Reading a nanobody interface with a DinB-like protein

A glycine sits within one helix of the target site, leaving an opening beside a histidine where a side chain would normally stand. The target is a DinB-like domain-containing protein from the Terrabacteria group, and the binder is a nanobody. Every structure and binding outcome here is computed, not measured.

Target: MSDLVAEQSRIADRTLTAVEELLRTIDDGDLHVADPGGGWTGATVVSHMTLAGLLWVADIARLQADPELDFFYREEIGHDTIGAIPPTAAEAADKIASLRRTMVSTMPNHTPEILERSVEITTLGRMTVAEWLPIIVGHVVHHRDQLHAVLKSRGKLPERFEVPEGHTGEDA

Starting nanobody: EVQLVESGGGLVQPGRSLTLSCAASGFKIKSAIFGWYRQAPGKQRELVAAISSYYTYYADSVKGRFTISRDNAKNSIYLQMNSLRPEDTALYYCAALDFDSFKAYWGQGTQVTVSS

Folding the sequences together gives this model.
């Protein structure tokens, strides 16, 4: 596994572990508290990030199965695409734990040959899988930060989960 | 209107240094992943370095010589290029993926030529 893949795997693993721990700490009411400005609840954030992550897992499997594949339709996975809404914090945590295991177990499939594959991804343009992988992990980190912001804006983010400005998953 | 504007390219001798700058407008860089890419004549475009709030990445060909950095207050990204080699000659592009809009943006490129 290349240094790139190993670093991205560690970031995804640590990020999603922290998200799961947070979700097992809050109650169902906290999960569903609406943003005062009418934005997403924590439940909606969890739904969106798990959908995007699972679609990425499917994309890697498709690349392995089809050496001619060079195009992913991702217009429908814009920032507004939402999957199933977890009704409880425990179910939200279970979704994140499952996503974490699946994303981490998919990382070894990034062989040198897969990493060099070029794909056109709608709305984002043409890139290699090596360029795509940090984008997907970055999407997970972005939505971890969004979940923190949603909970903090409502006074529901426990102090031990606050992340210093500029923090990455690697320094915990 | 979103724009990425590169600057700092030029002609330099091998072993010298250059700093590339990328000024972003129309979105905030804290919500984005940035990449510096390069394309030499007749070659495929390659990712040279990337930066976000959570990681940095360097291609093996530039590790230890190039440093990517960001300044959120100036909404700008930089590439410090040290110990330049003739094979670093390329058109260098700044690119960004803004997670808020989920769109990718590209600059026009700035030429770096390393020649004695």
């Amino acid at each position: 596994m290349s240094d790139l893949v190993a670093e991205q795997s560690r970031i995804a693993d640590r990020t999603l572990t922290a998200v799961e721990e947070l979700l097992r700490t809050i109650d169902d009411g906290d999960l569903h508290v609406a943003d005062p400005g009418g934005g997403w609840t924590g439940a909606t954030v969890v739904s969106h990030m798990t959908l995007a992550g699972l679609l990425w897992v499917a994309d890697i499997a498709r690349l392995q199965a089809d050496p001619e594949l060079d195009f992913f339709y991702r217009e429908e996975i814009g920032h507004d695409t939402i999957g199933a809404i977890p009704p409880t914090a425990a179910e939200a945590a279970d979704k994140i734990a499952s996503l974490r295991r699946t994303m981490v177990s998919t990382m070894p499939n990034h062989t040198p040959e897969i990493l060099e594959r070029s794909v056109e991804i709608t709305t984002l343009g043409r890139m290699t899988v090596a360029e795509w992988l940090p984008i997907i992990v970055g999407h997970v980190v972005h939505h971890r930060d969004q979940l923190h912001a949603v909970l903090k804006s409502r006074g529901k983010l426990p102090e031990r989960f606050e992340v210093p400005e500029g923090h990455t998953g690697e320094d915990a | 209107e979103v724009q990425l504007v590169e600057s700092g390219g030029g002609l330099v001798q091998p072993g010298r240094s250059l700093t590339l700058s990328c000024a972003a407008s129309g979105f905030k860089i804290k919500s984005a992943i940035f990449g510096w890419y390069r394309q030499a004549p007749g070659k495929q475009r390659e990712l040279v370095a990337a930066i976000s709030s959570y990681y940095t990445y360097y291609a093996d060909s530039v590790k230890g010589r190039f440093t990517i950095s960001r300044d959120n207050a100036k909404n700008s990204i930089y590439l410090q290029m040290n110990s330049l080699r003739p094979e670093d000659t390329a058109l260098y592009y700044c690119a960004a993926l803004d997670f808020d809009s989920f769109k990718a943006y590209w600059g026009q490129g700035t030429q770096v030529t390393v020649s004695s």

Numbering runs sequentially along each chain, without an antibody scheme. Each candidate edits the parent, the best nanobody so far, which stays unless beaten.

Problem: Classify the predicted effect on binding of three CDR3 edits, D to S at position 100, F to V at 102 and K to F at 103, as increased, decreased or unchanged.

Solution: Decreased. Valine trades phenylalanine's packing against target L124 and H139 for E75 and G78. New backbone hydrogen bonds to target H79 and T123 apparently fail to compensate.

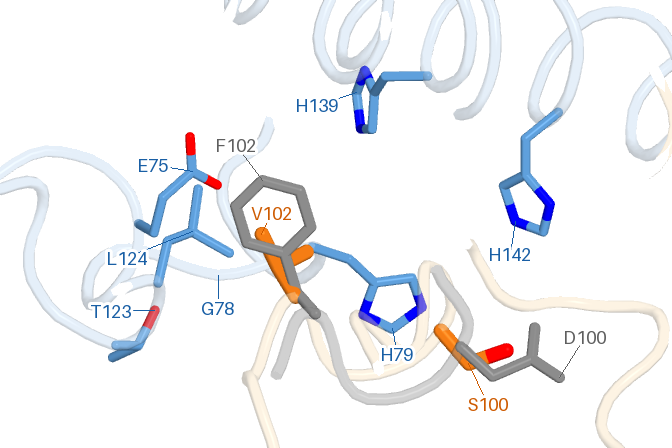
F to V at 102 and D to S at 100, old side chains gray and new orange, with target H79, L124 and H139 blue. Here and below, any dashes link polar atoms that lie close in one sampled model; the description keeps to bonds found in a majority of the models.

Problem: Sort F to S at position 99 with S to Y at 101, both in CDR3, as stronger, weaker or unchanged.

Solution: Weaker, as modelled. Serine keeps target G138 and H139 and adds I135, but loses H142. The tyrosine only grazes the target, probably offering little in return.

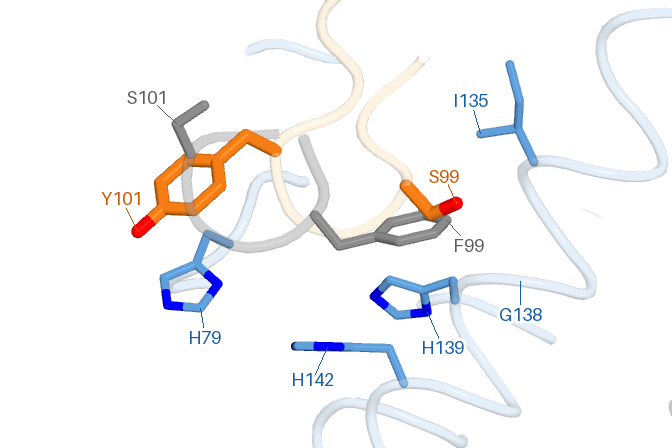
F to S at 99 and S to Y at 101, with target H79, H139 and H142.

Problem: After I to Y at position 33, in CDR1, is the binder expected to attach better?

Solution: Yes, better predicted attachment. Isoleucine merely brushes target P134 and I135, whereas tyrosine rests against I135, suggesting that its ring bridges a hydrophobic gap. This candidate becomes the parent.

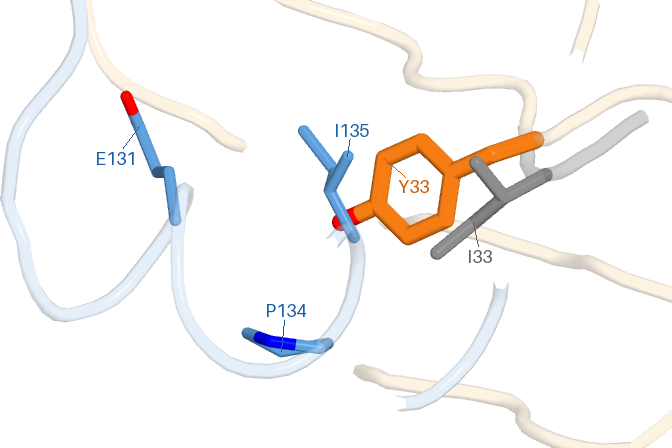
I to Y at 33, with target E131, P134 and I135.

Problem: Classify F to I at position 102 as affinity-enhancing, affinity-reducing or neutral.

Solution: Affinity-reducing, by prediction. This parent's F102 contacts target I77, L124, W132, I135 and H139. Isoleucine packs only against G78 and L124, so hydrophobicity alone seems insufficient.

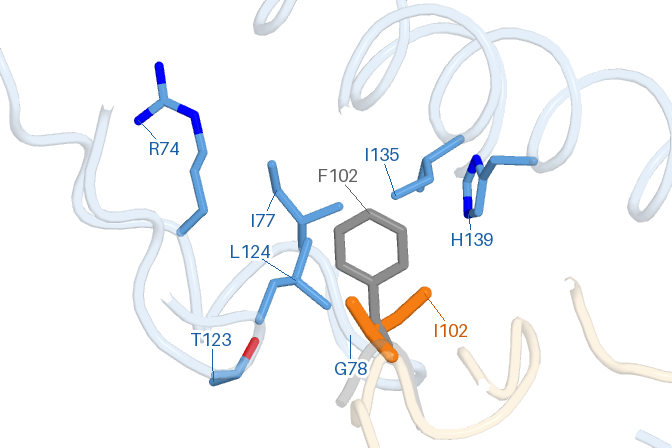
F to I at 102, with target I77, L124 and H139.

Problem: Do Y to W at position 33, Y to M at 54 in CDR2 and F to Y at 102 make a stronger binder?

Solution: No, predicted weaker. Tryptophan retains target I135, but the pose shifts. Methionine moves to target D145 and V163, giving up tyrosine's hydrogen bonds to Q8 and the P134 and G138 backbones. Binder Y102 also loses hydrophobic packing, so blame cannot be assigned.

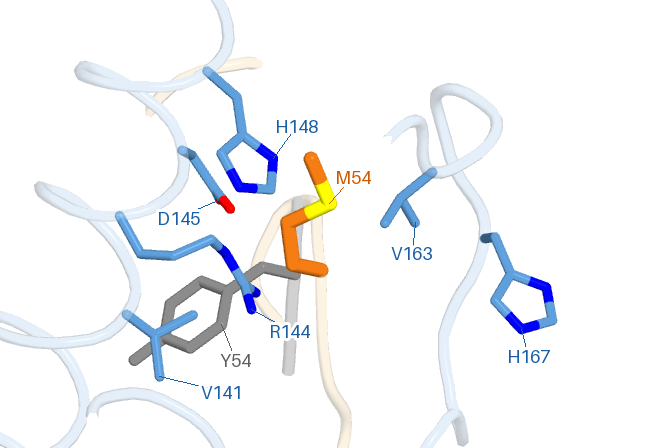
Y to M at 54, old binder overlaid on the new pose, with target D145 and V163.

Problem: Is predicted binding increased, decreased or unchanged by Y to K at position 33?

Solution: Greatly decreased. No reliable pose emerges. A charged lysine plausibly suits target I135 poorly, though there are no contacts to confirm this.

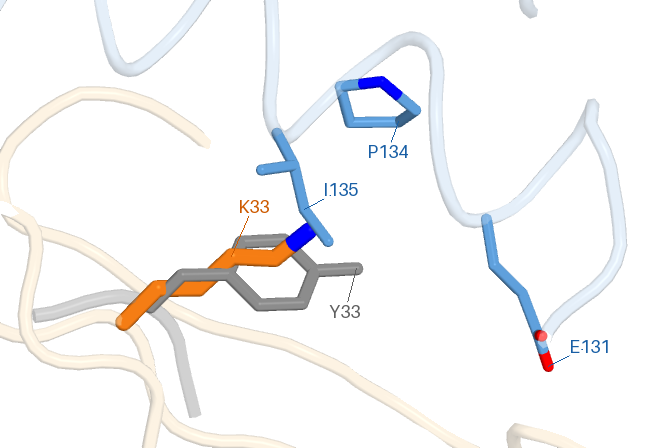
Y to K at 33, with target E131, P134 and I135.

Problem: Which bin fits Y to W at position 54 with F to Q at 99: stronger, weaker or no change?

Solution: Much weaker, as computed. Tryptophan keeps tyrosine's packing but not its hydrogen bonds. Glutamine holds target H142 while losing I135, G138 and H139. Either loss could matter.

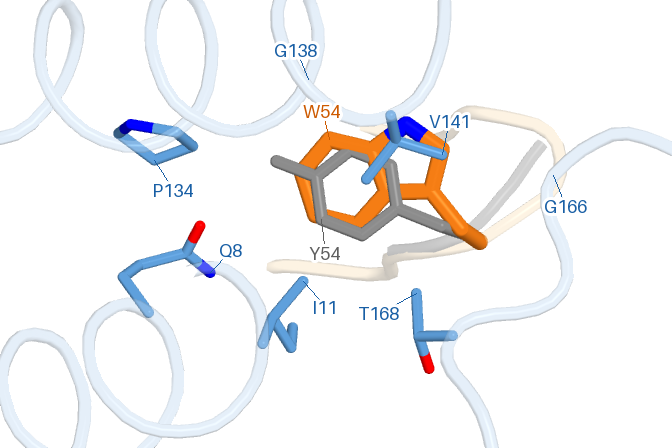
Y to W at 54, with target Q8, P134 and G138.

Problem: Does the binder attach better after F to S at position 102?

Solution: No, it is predicted to attach less well. The backbone hydrogen bond to target T123 survives, but small, polar serine replaces none of the ring's packing.

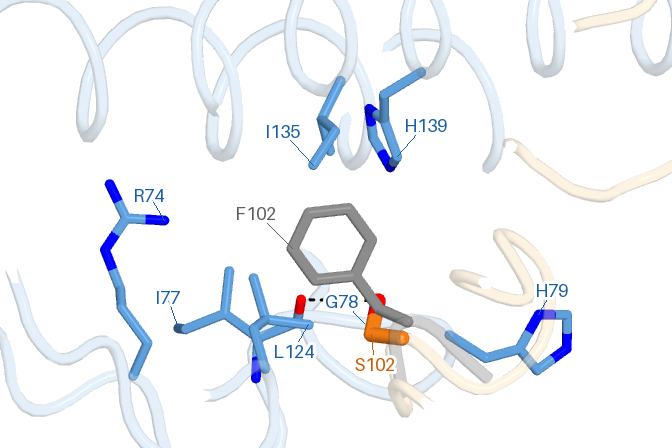
F to S at 102, with target I77, L124 and H139.

Problem: Are Y to F at position 54, F to L at 99 and F to N at 102 together affinity-enhancing, affinity-reducing or neutral?

Solution: Sharply affinity-reducing, by prediction. A hydroxyl and two rings that contact target H139 disappear together. Without a dependable pose, their contributions remain unclear.

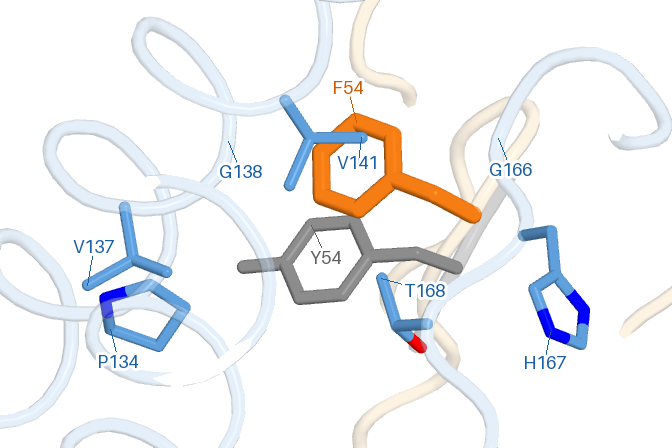
Y to F at 54, with target P134, G138 and V141.

Problem: Is a candidate with Y to L at position 55 in CDR2, plus S to D at 101 and A to H at 104 in CDR3, stronger than the parent?

Solution: No, far weaker as modelled. Leucine loses tyrosine's contacts with target E7 and P134, and neighbouring binder Y54 loses packing too. These losses may outweigh histidine's added hydrogen bond to the target L124 backbone. Aspartate finds no steady partner.

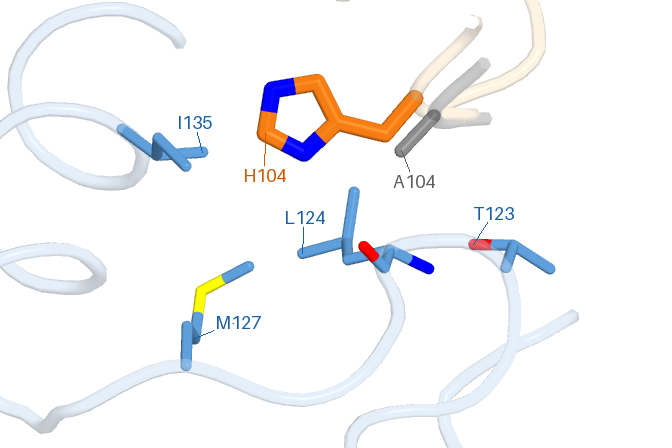
A to H at 104, with target T123 and L124.

Problem: Classify binding after S to V at position 52 in CDR2, Y to D at 54 and F to L at 102 as increased, decreased or unchanged.

Solution: Increased, by prediction. The pose shifts, and valine covers target G138 and V141, where serine has no lasting contact. Aspartate exchanges tyrosine's network for a salt bridge with target R144, while leucine meets target I77 and G78. Charge pairing and new packing plausibly offset the lost rings, but no edit is isolated. All three pass into the new parent.

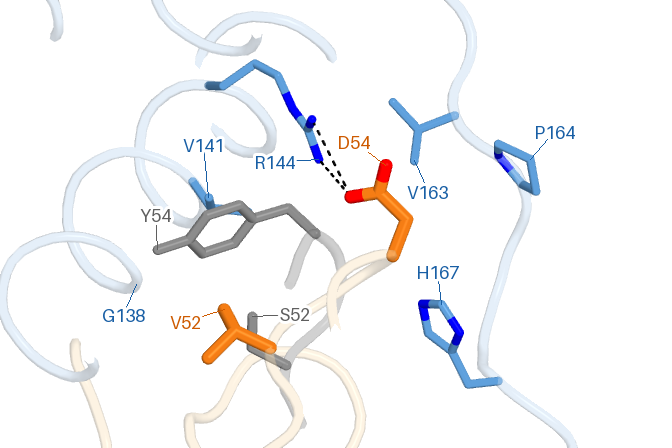
Y to D at 54 and S to V at 52, old binder overlaid on the new pose, with target G138, V141 and R144.

Problem: Sort I to S at position 51 with S to N at 53, both in CDR2, as stronger, weaker or unchanged.

Solution: Much weaker, as computed. The pose moves and position 51 releases target H167. Asparagine keeps serine's hydrogen bond to target D145 but not R144, perhaps because it is longer.

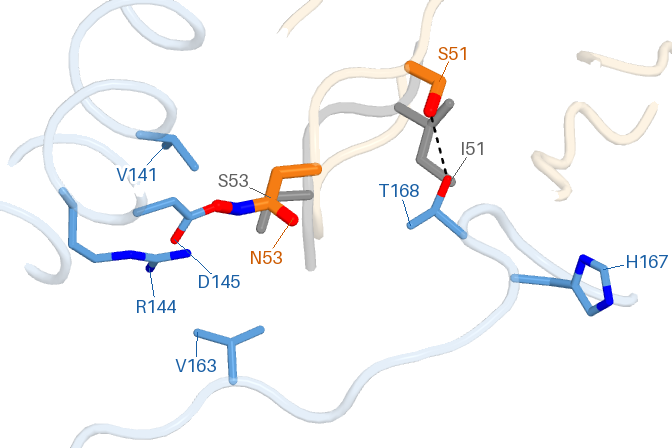
S to N at 53 and I to S at 51, with target R144, D145 and H167.

Problem: Does attachment improve after Y to I at position 33, D to H at 54 and F to I at 99?

Solution: No, predicted attachment is far poorer. The edits remove the salt-bridging acid and two packing rings, and no trustworthy pose remains to show which matters most.

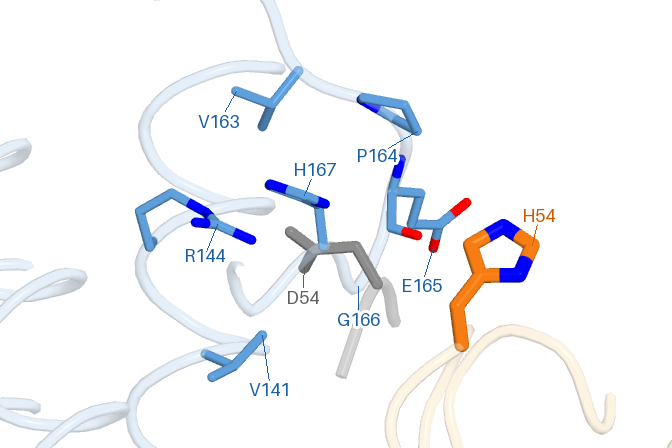
D to H at 54, with target R144 and V163.

Problem: Classify D to H at position 54 with Y to L at 58, in CDR2, as affinity-enhancing, affinity-reducing or neutral.

Solution: Strongly affinity-reducing, as modelled. In a shifted pose, target R144 loses both its salt bridge and its hydrogen bond with binder S53. Position 58 has no stable contact either way, which points toward histidine, although leucine could act indirectly.

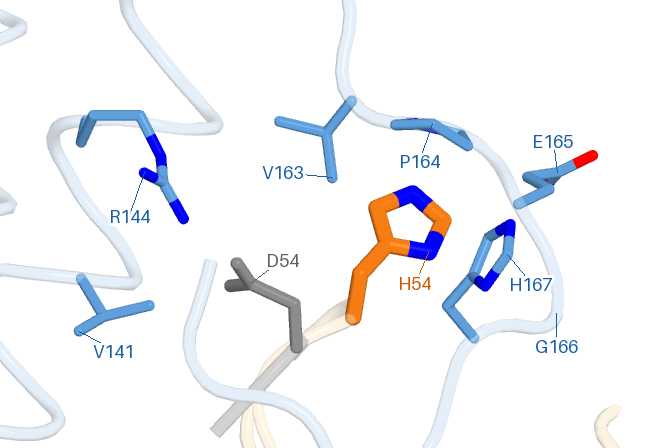
D to H at 54, with target R144, E165 and H167.

Problem: Do I to H at position 51 and T to S at 56, in CDR2, make a stronger binder?

Solution: Yes, predicted stronger. Both positions lose their packing against target H167, and serine only skims target E7, so the contacts do not explain the gain. Both edits carry forward.

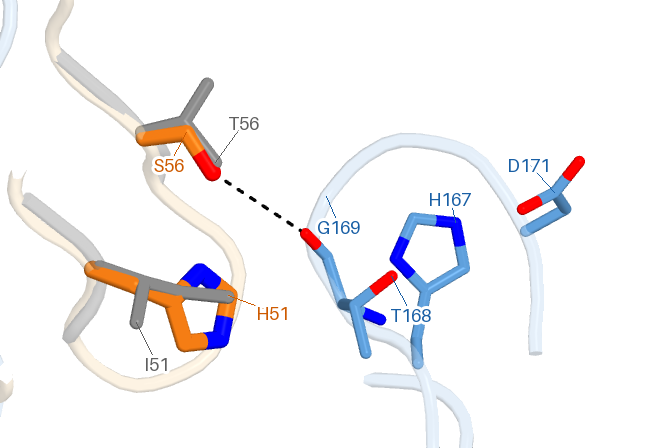
T to S at 56 and I to H at 51, with target H167 and T168.

Problem: Is predicted binding increased, decreased or unchanged by Y to N at position 55?

Solution: About unchanged. Asparagine retains target I11, loses V141 and hydrogen-bonds to R14 instead of T15, apparently an even trade. The parent stays.

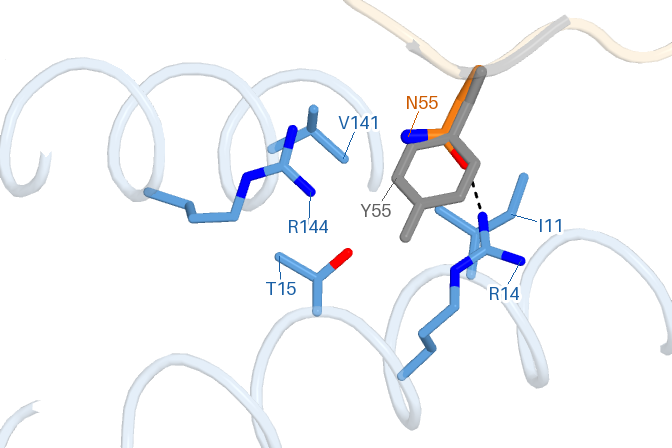
Y to N at 55, with target I11, R14 and T15.

The best design overall carries Y33, H51, V52, D54, S56 and L102. It is predicted to bind far better than the start, with a confidently modelled interface.

Final nanobody: EVQLVESGGGLVQPGRSLTLSCAASGFKIKSAYFGWYRQAPGKQRELVAAHVSDYSYYADSVKGRFTISRDNAKNSIYLQMNSLRPEDTALYYCAALDFDSLKAYWGQGTQVTVSS

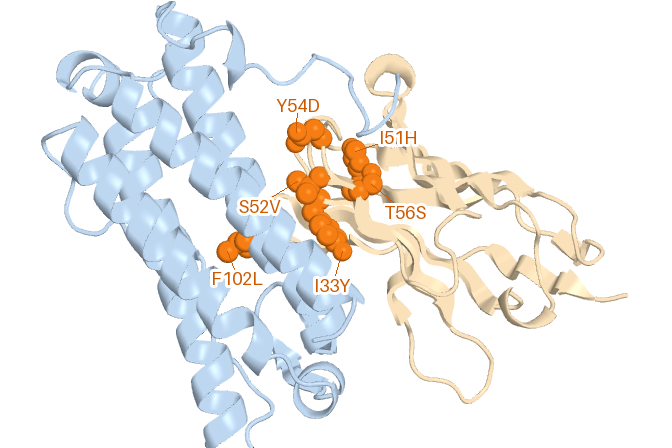
The final complex, target pale blue and binder pale orange, with changed side chains as orange spheres.

The predictions favor hydrophobic cover around target G138, with polar partners further along that helix. Binder Y33 lies against target P134 and I135, binder V52 against G138 and V141, and binder F99 against G138, H139 and H142. A small hydrogen-bonding serine at 53 and an acid at 54 engage target R144. Binder L102 and A104 hold target T123 through their backbones, while framework R45 pairs with target E131.

The predictions discourage lysine at 33 and, in the earlier pose, isoleucine or serine at 102. Every candidate replacing binder F99, S53 or D54 also fares worse, though always alongside other edits. Position 55 accepts either tyrosine or asparagine in the final pose.